Side-chain replacements in a nanobody against an eL8/eL30/eS12/Gadd45 domain protein

The surface covered by the starting nanobody centred on one helix of the target, a ribosomal protein eL8/eL30/eS12/Gadd45 domain-containing protein from Halolactibacillus alkaliphilus. It extended over the following loop and strand to the C-terminal region. All structures and effects described here were predicted by computation, and none was measured.

Target sequence: MSNEQKILNLVGLATRARCAVFGEDQILKTIRNKEAKLVLLASDIGANTGKTLTDKSIYYGIPCRTFVEEAQLSQAVGKSRRVAVAITDAGFAKKMLSLLD

Starting nanobody: QVQLVESGGGPVEAGGSLRLSCAASGRTSSINYMAWFRQAPGKEREFLSVLSWSDGSTSIADSVKGRFTMSRDPAKITVYLQMNGLKPEDTAVYYCAAYRSRPGGGRGYSIQYPDWGQGTQVTVSS

Predicted structure:
């Protein structure tokens, strides 16, 4: 199993455990509150949204990474049009980072 | 490649001050942010501060707010961390980081891992 697929499985688990937040505004709120432990961006996220989430993640010291395209991210969480996710559980975030880094 | 060289660490007495520097060289035109982190023995790396290169604005972690300030010399692609009121708990290796964004090969930003310096030791004695 590829690291990408392992990360996607973890995102799915985090989503079912209510440790994943979607939507630009909601993700920004978790960044400002320091609730976000990792922000994942689809590699095909729109430039404006991608810049906003990246800049705020860096400003608040939250790890931020890109990996798969929107279609793969959406499929992993059983939704559509998901270009970004904030992981709010430190355990999930640490595991995902170890596979990304 | 971006190379980062930290300096200014060393021993200091509690209550004292130090000013750390981090000079960036190499492919510095793509740097959007520079940041300071620290890692005490047996602890995970801790975010301290970040500076946006475009406008010079900074963010400071709550744990050191009021004691640490970050600044830059824009002519030299260099950032500083002024550390005042140092405590034994501030003993750590201090790391500089530089964040580069590459314009995407897709529709959005391609985010790179930050480049890290080798670190400089700060030791605060009582």
């Amino acid at each position: 199993m590829s690291n990408e697929q392992k990360i996607l499985n973890l995102v799915g688990l985090a989503t079912r455990a209510r440790c994943a937040v979607f939507g630009e505004d909601q993700i920004l709120k978790t960044i400002r509150n320091k609730e976000a432990k990792l922000v994942l961006l689809a590699s095909d996220i729109g430039a404006n949204t991608g810049k906003t989430l990246t800049d705020k993640s860096i400003y608040y010291g939250i790890p931020c990474r890109t990996f798969v395209e929107e279609a793969q991210l959406s499929q992993a969480v059983g939704k559509s049009r998901r270009v970004a996710v904030a992981i709010t559980d430190a355990g999930f975030a640490k595991k995902m980072l170890s596979l990304l880094d | 490649q971006v190379q980062l060289v930290e300096s200014g660490g060393g021993p200091v007495e509690a209550g004292g001050s130090l000013r750390l520097s981090c000079a960036a060289s190499g492919r510095t035109s793509s740097i959007n942010y520079m940041a300071w982190f620290r890692q005490a023995p047996g602890k995970e790396r801790e975010f301290l501060s970040v500076l946006s290169w475009s406008d010079g604005s900074t963010s400071i972690a709550d744990s050191v707010k009021g004691r640490f300030t970050m600044s830059r010399d824009p002519a030299k692609i260099t950032v500083y961390l002024q550390m005042n009121g140092l405590k034994p708990e501030d003993t750590a290796v201090y790391y500089c980081a530089a964040y580069r964004s590459r314009p995407g090969g897709g529709r959005g930003y391609s985010i790179q891992y930050p480049d890290w310096g080798q670190g400089t030791q700060v030791t605060v004695s009582s």

Residues were numbered sequentially along each chain, without an antibody numbering scheme. The target helix presented charged Lys51 and Asp55 followed by hydrophobic Ile58 and aromatic Tyr59 and Tyr60, while the strand carried Cys64, Arg65 and Thr66. The nanobody met this surface with all three CDR loops and with framework residues Glu44 and Phe47. Each mutant was built on and compared with the reference, meaning the best design up to that point, initially the starting nanobody.

The first mutant was Arg107Tyr, in CDR3, where the arginine only grazed target Ser43 and Asp44. The modelled interface deteriorated, and the reference was kept. The mutant could not be placed reliably on the target, so its contacts were unknown. The arginine's faint contacts offered little explanation.

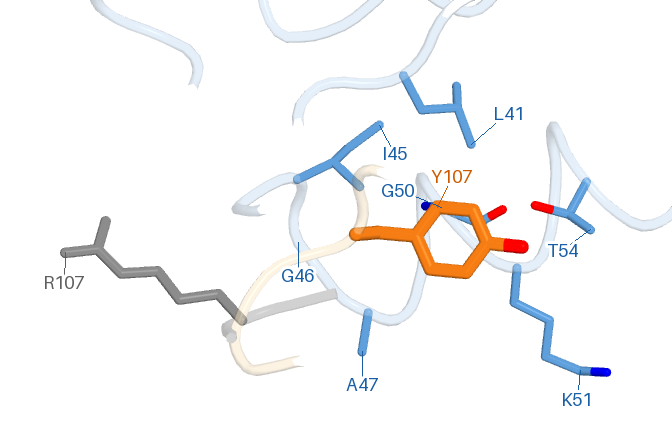
Arg107Tyr overlaid on the reference pose near target Ile45, Lys51 and Thr54, with the old side chain gray, the new one orange and target residues blue. In every panel, a dashed line is a polar contact in that particular model; the text follows the consensus of the predictions, so the two can differ.

Arg107Gln+Ser110Pro replaced the same arginine along with a CDR3 serine that had no consistent contact with the target. The predicted effect was negative, and the pair was set aside. No dependable pose emerged. Proline restricts the backbone and might have disturbed this version of the loop, but the two replacements were not separated.

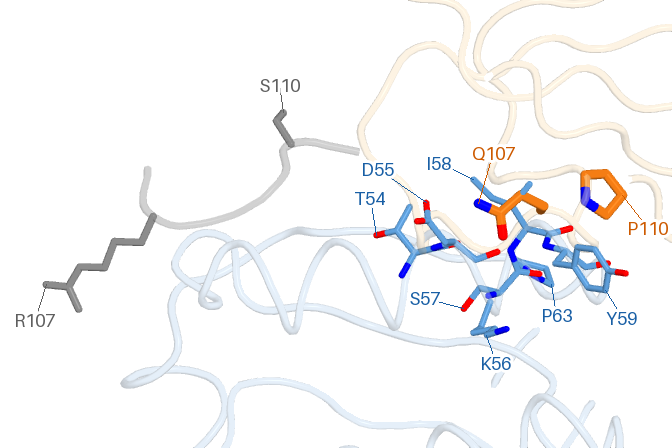
Arg107Gln+Ser110Pro overlaid on the reference pose near target Thr54, Asp55, Ile58 and Tyr59.

Ser59Trp+Tyr99Leu changed two residues facing the helix. Ser59 in CDR2 lay against target Tyr59 and hydrogen-bonded to its backbone, while Tyr99 in CDR3 rested on target Ile58. This mutant was expected to reduce affinity sharply and was dropped. Its position on the target was uncertain. Tryptophan may have been too bulky for the serine's close approach, or leucine a poor substitute for a broad ring.

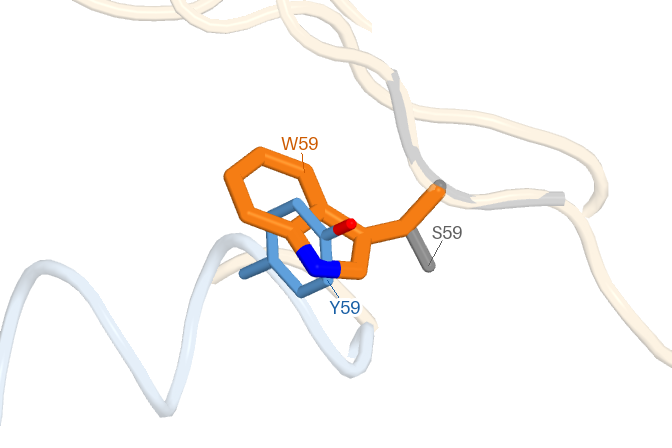
Ser59Trp overlaid on the reference pose beside target Tyr59.

In Val50Asp+Gly106Ala, the CDR2 valine had been in contact with target Ile58 and Tyr59, and the CDR3 glycine had just brushed target Ser43. The modelled interface deteriorated severely, leaving the reference in place. No trustworthy complex was obtained. Burying a carboxylate against hydrophobic side chains is costly, which made Asp50 a plausible cause, although lost flexibility at position 106 could have contributed.

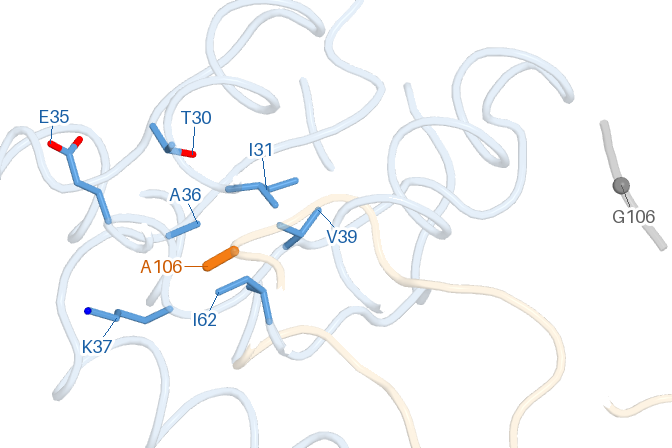
Gly106Ala overlaid on the reference pose near target Ile31, Glu35, Lys37 and Ile62.

Gly106Pro+Ile111Leu altered that glycine again, together with a CDR3 isoleucine that leaned on target Thr66. The predicted effect was negative, and neither replacement was kept. The binding geometry was unresolved. Both mutants lacking Gly106 had fared badly, consistent with a need for flexibility there, but each carried a second change.

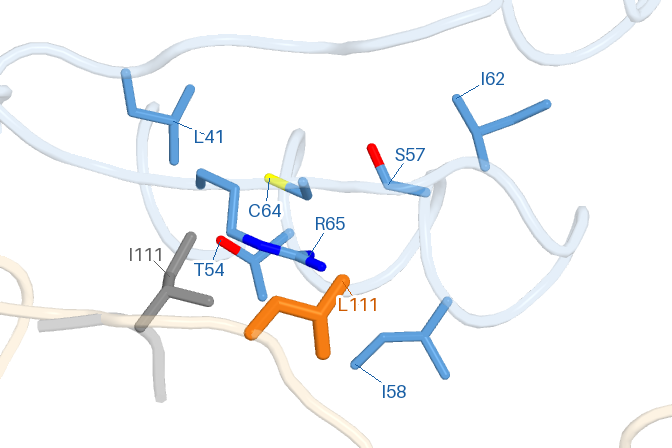
Ile111Leu with target Thr54, Ile58, Cys64 and Arg65.

Tyr99Ser removed the CDR3 ring that covered target Ile58. The replacement was expected to reduce affinity and was discarded. Although the model gave no reliable contacts, the single change suggested that this hydrophobic spot needed more cover than a small polar side chain could give.

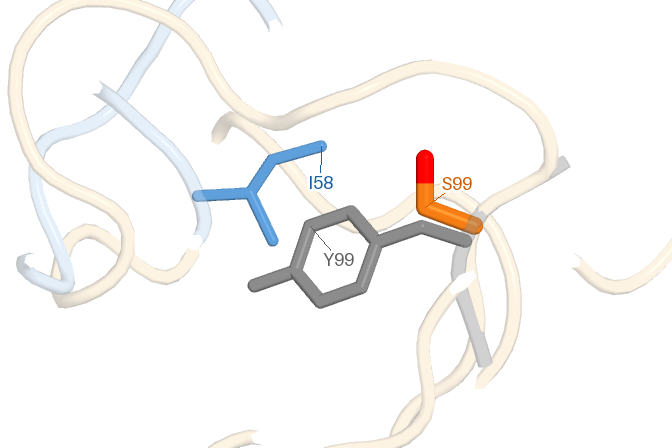
Tyr99Ser overlaid on the reference pose beside target Ile58.

Tyr109Ser made the same exchange at the CDR3 tyrosine lying against target Lys51. The modelled interface deteriorated, so the tyrosine stayed. The mutant had no well-defined placement. An aromatic ring can lie along the hydrocarbon part of a lysine, and serine was probably too short to do so.

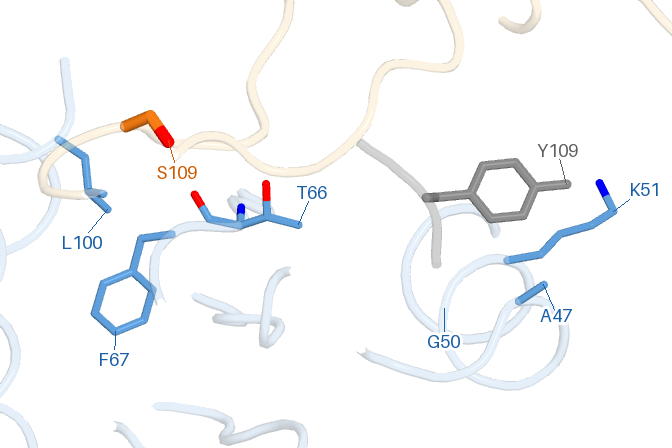
Tyr109Ser overlaid on the reference pose near target Ala47, Gly50 and Lys51.

Tyr33Leu+Tyr109Trp enlarged that ring and replaced the CDR1 tyrosine, which hydrogen-bonded to target Asp55 and pressed against both Asp55 and Ile58. For this pair the predicted effect was negative, and the reference stood. The pose was again uncertain. Leucine had no hydroxyl to offer Asp55 and tryptophan may have fitted poorly, but their shares could not be distinguished.

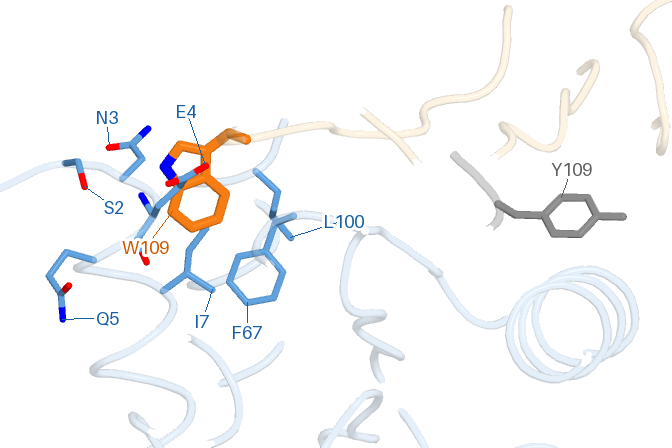
Tyr109Trp overlaid on the reference pose near target Glu4, Ile7, Phe67 and Leu100.

Gly108Asp+Ile111Ala lay entirely within CDR3. The glycine had faintly touched target Ser43, Asp44 and Ile45, and the isoleucine had rested on target Thr66. The modelled interface improved, and this mutant became the reference. Asp108 only skimmed Thr66, whereas Ala111 sat against target Ile58 and Cys64 and formed a backbone-to-backbone hydrogen bond with Cys64. Nanobody Tyr109 gained contact with target Ile45 and a backbone hydrogen bond to Thr54, and nanobody Ser57 met target Tyr59. Nanobody Tyr113 lost its contact with target Arg65. The smaller alanine may have let the loop approach the strand, though neither replacement was tested alone.

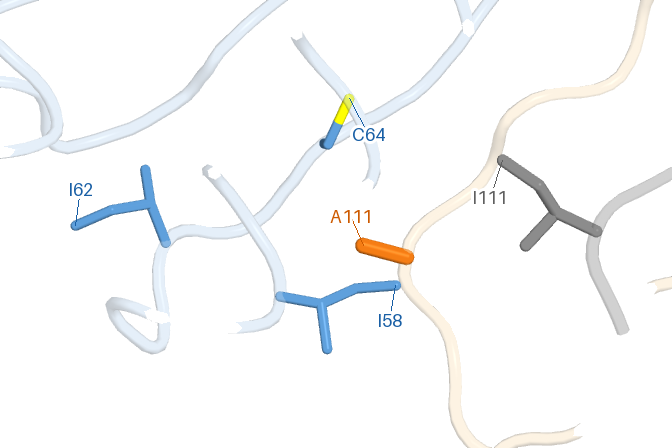
Ile111Ala with target Ile58, Ile62 and Cys64, the earlier binder overlaid on the mutant's pose.

Ser110Pro+Tyr113Thr came next. In the new reference, Ser110 made only glancing contact with target Thr54, Cys64, Arg65 and Thr66, and Tyr113 with target Ile58. The pair was expected to enhance affinity greatly and was carried forward. The pose shifted, with Pro110 settling on target Asp55 and Ile58 and Thr113 on target Arg65. Nanobody Tyr33 regained its hydrogen bond to Asp55, and nanobody Glu44 came against target Lys94. Nanobody Tyr109 exchanged its contacts with Ile45 and Thr54 for a hydrogen bond to the backbone of target Lys51, while nanobody Arg107 lost contact with target Asp44.

Proline plausibly supplied a rigid, nonpolar surface for Ile58, and threonine may have fitted beside the strand more easily than tyrosine. Since Ser110Pro had also been part of an unfavorable mutant, any benefit probably depended on the rest of the loop.

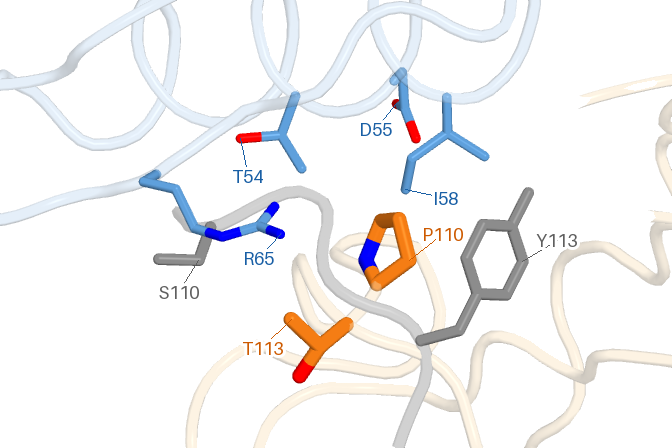
Ser110Pro+Tyr113Thr with target Thr54, Asp55, Ile58 and Arg65, the earlier binder overlaid on the mutant's pose.

Tyr99Arg+Asp108Thr replaced the ring on target Ile58 and the aspartate, which by then made a backbone hydrogen bond to target Lys51. The predicted effect was strongly negative, and the pair was rejected. No credible pose was found. A charged arginine seemed ill suited to covering isoleucine, in keeping with the other losses of Tyr99, but threonine might also have reshaped the loop.

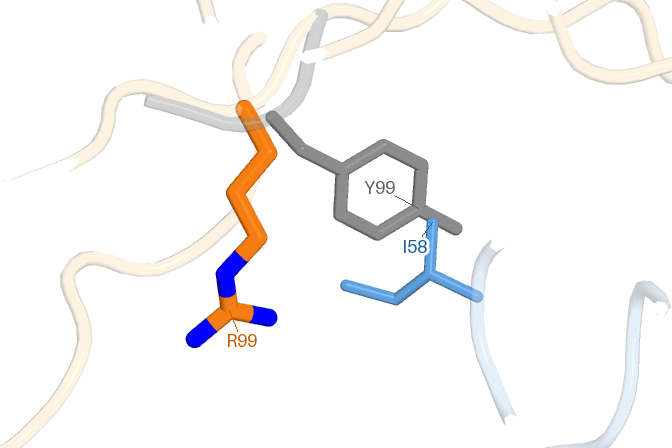
Tyr99Arg overlaid on the reference pose beside target Ile58.

Tyr33Val+Asp108Gly restored the original glycine at the position bonded to target Lys51 and shortened the CDR1 residue that bridged target Asp55 and Ile58. The modelled interface deteriorated markedly, and the reference was unchanged. The mutant's contacts could not be established. Valine could not hydrogen-bond to Asp55 with its side chain, and glycine may have loosened CDR3.

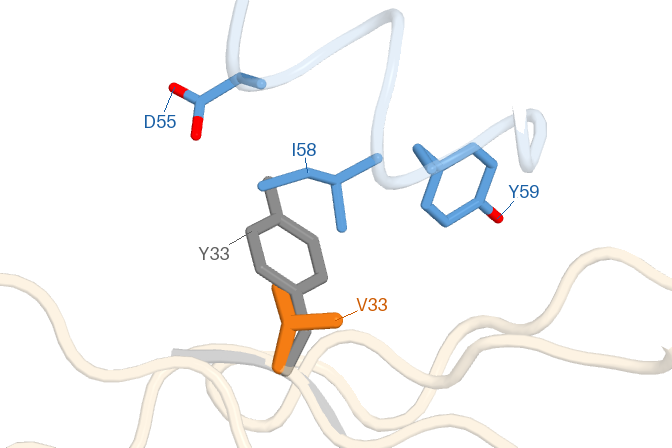
Tyr33Val overlaid on the reference pose near target Asp55, Ile58 and Tyr59.

Tyr33Ile changed only that CDR1 tyrosine, with its hydrogen bond to target Asp55 and its contact with Ile58. A large reduction in affinity was expected, and Tyr33 was retained. The complex was not modelled with confidence, but here the loss belonged to a single replacement. Together with the leucine and valine mutants, it suggested that hydrophobicity was insufficient and that the site favored a ring tipped with a hydroxyl.

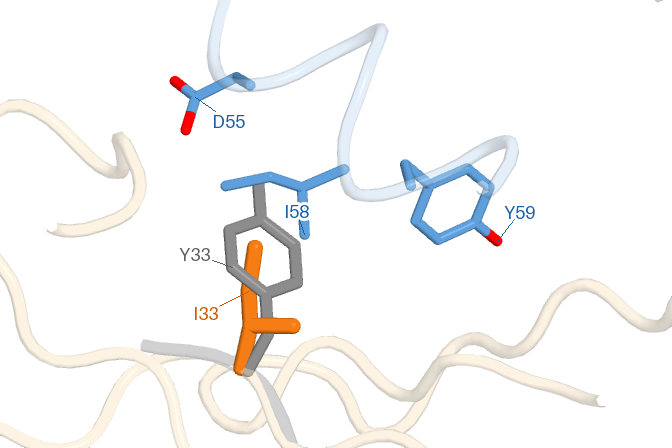
Tyr33Ile overlaid on the reference pose near target Asp55, Ile58 and Tyr59.

Val50Ile+Thr58Asp involved CDR2 residues that both engaged target Tyr59, the valine by packing and the threonine through a backbone hydrogen bond. The predicted effect was heavily negative, so both were left as they were. No reliable arrangement emerged. Isoleucine may have crowded a snug site, or aspartate may have disturbed the backbone geometry that threonine supported.

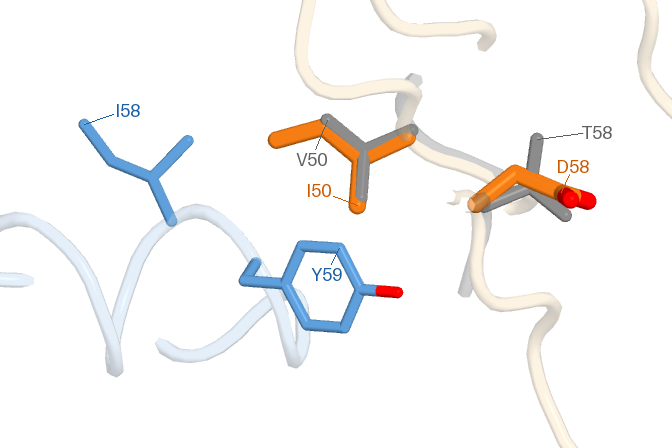
Val50Ile+Thr58Asp overlaid on the reference pose near target Ile58 and Tyr59.

Arg107Gln was then made alone, at a point when the arginine had no persistent contact with the target. The modelled interface improved, and the mutant took over as the reference. Gln107 made no lasting contact either, so the contacts did not explain the gain. Removing a positive charge near a lysine-bearing surface might have helped. The same replacement had been in an unfavorable pair on the starting loop, showing how little such a pair revealed about each member.

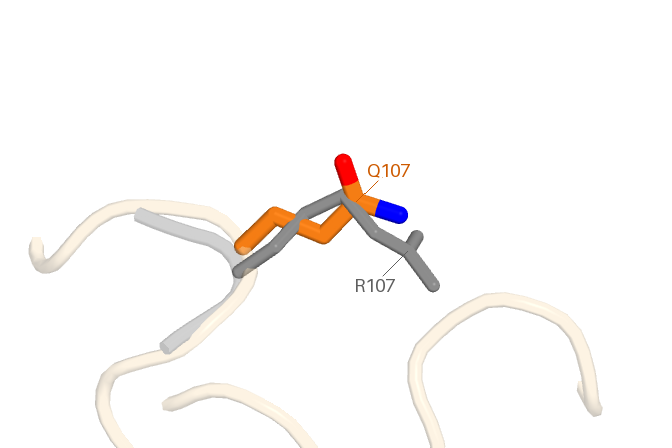
Arg107Gln, with no target residue close enough to be drawn.

Ser59Leu replaced the CDR2 serine that touched target Tyr59 and hydrogen-bonded to its backbone. It was expected to reduce affinity substantially and was not adopted. The nanobody took a different pose, with Leu59 against target Asp55 instead. Losing the hydroxyl and adding bulk probably prevented the close fit at Tyr59, as may have happened with tryptophan.

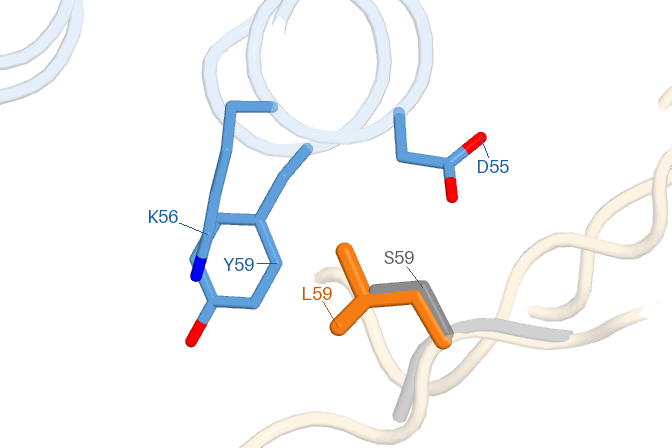
Ser59Leu with target Asp55, Lys56 and Tyr59, the earlier binder overlaid on the mutant's pose.

Ser57Pro+Ser59Asp changed that serine and its CDR2 neighbor Ser57, which also hydrogen-bonded to target Tyr59. The modelled interface deteriorated greatly, and both serines stayed. The placement was too uncertain to give contacts. Neither proline nor a charged aspartate side chain can donate a hydrogen bond as serine does, which offered a likely reason.

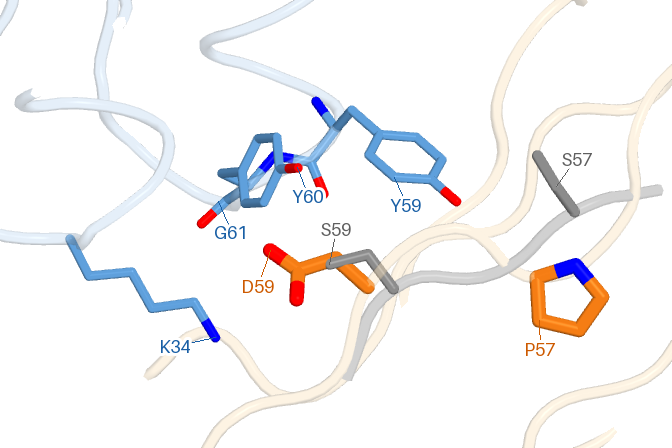
Ser57Pro+Ser59Asp overlaid on the reference pose near target Lys34, Tyr59, Tyr60 and Gly61.

Thr58Ile+Asp108Leu made two polar positions hydrophobic. Thr58 had a backbone hydrogen bond to target Tyr59, and Asp108 had one to target Lys51, against which it also lay. The predicted effect was strongly negative, and the reference was retained. The pose moved, and neither new residue held a steady contact. Nanobody Val50 reached target Ile58 and Pro110 reached target Thr54, but nanobody Asp62 lost its salt bridge with target Lys34 and Thr113 left target Arg65. The original side chains may have helped position the backbone for its hydrogen bonds.

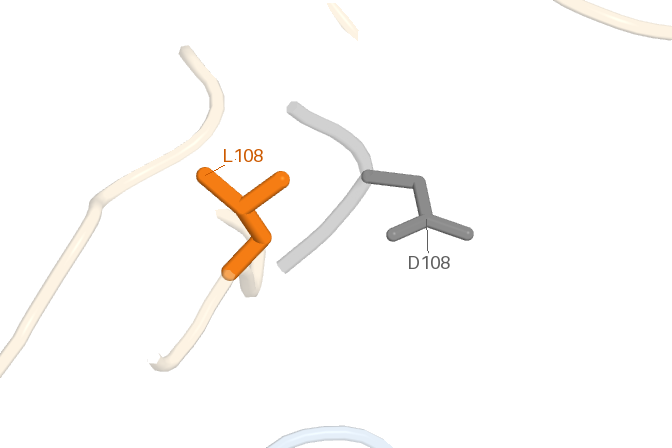
Asp108Leu, the earlier binder overlaid on the mutant's pose, with no target residue close enough to be drawn.

The best design overall was Arg107Gln+Gly108Asp+Ser110Pro+Ile111Ala+Tyr113Thr, with every change in CDR3. Its interface was modelled with confidence and was greatly improved over that of the starting nanobody.

Final nanobody: QVQLVESGGGPVEAGGSLRLSCAASGRTSSINYMAWFRQAPGKEREFLSVLSWSDGSTSIADSVKGRFTMSRDPAKITVYLQMNGLKPEDTAVYYCAAYRSRPGGGQDYPAQTPDWGQGTQVTVSS

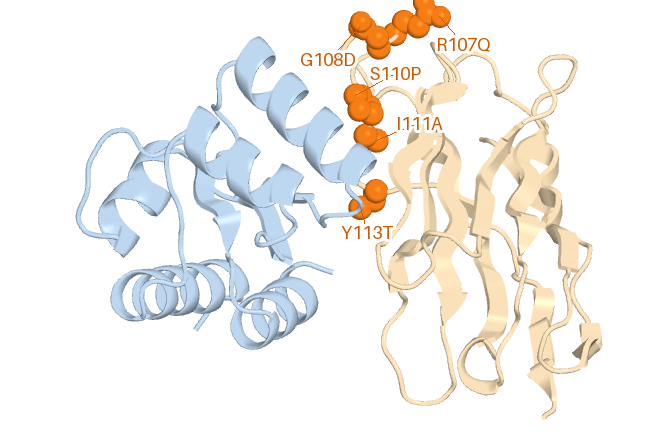
The whole final complex, with the target pale blue, the nanobody pale orange and side chains that differ from the start as orange spheres.

Taken together, the predictions favored a binder built around target Asp55, Ile58 and Tyr59. Ile58 was covered by the rings of nanobody Tyr33, Tyr99 and Pro110, with Tyr33 also hydrogen-bonding to Asp55. Target Tyr59 was best served by compact Val50 and the small polar Ser57, Thr58 and Ser59 of CDR2. Further along the helix, the models favored aromatic Tyr109 against target Gly50 and Lys51, with Asp108 beside the lysine. At the strand, nanobody Gln112 touched Cys64 and Arg65 and hydrogen-bonded to Thr66, and Thr113 rested on Arg65. The framework added Phe47 against target Tyr60 and Gly61, a backbone hydrogen bond from Ile60 to target Lys34, and salt bridges from Glu44 and Asp62 to target Lys94 and Lys34, although none of these framework positions was varied.

The predictions disfavored trading Tyr33 for an aliphatic residue, shrinking Tyr99 or Tyr109 to serine, and putting a large hydrophobic side chain at position 59. On the weaker evidence of paired replacements, they also argued against added charge at positions 50, 58, 59 and 99 and against replacing Gly106 or Asp108. What they favored was keeping the contacts with the helix while reshaping CDR3, with neutral glutamine at 107, proline at 110 and smaller side chains at 111 and 113.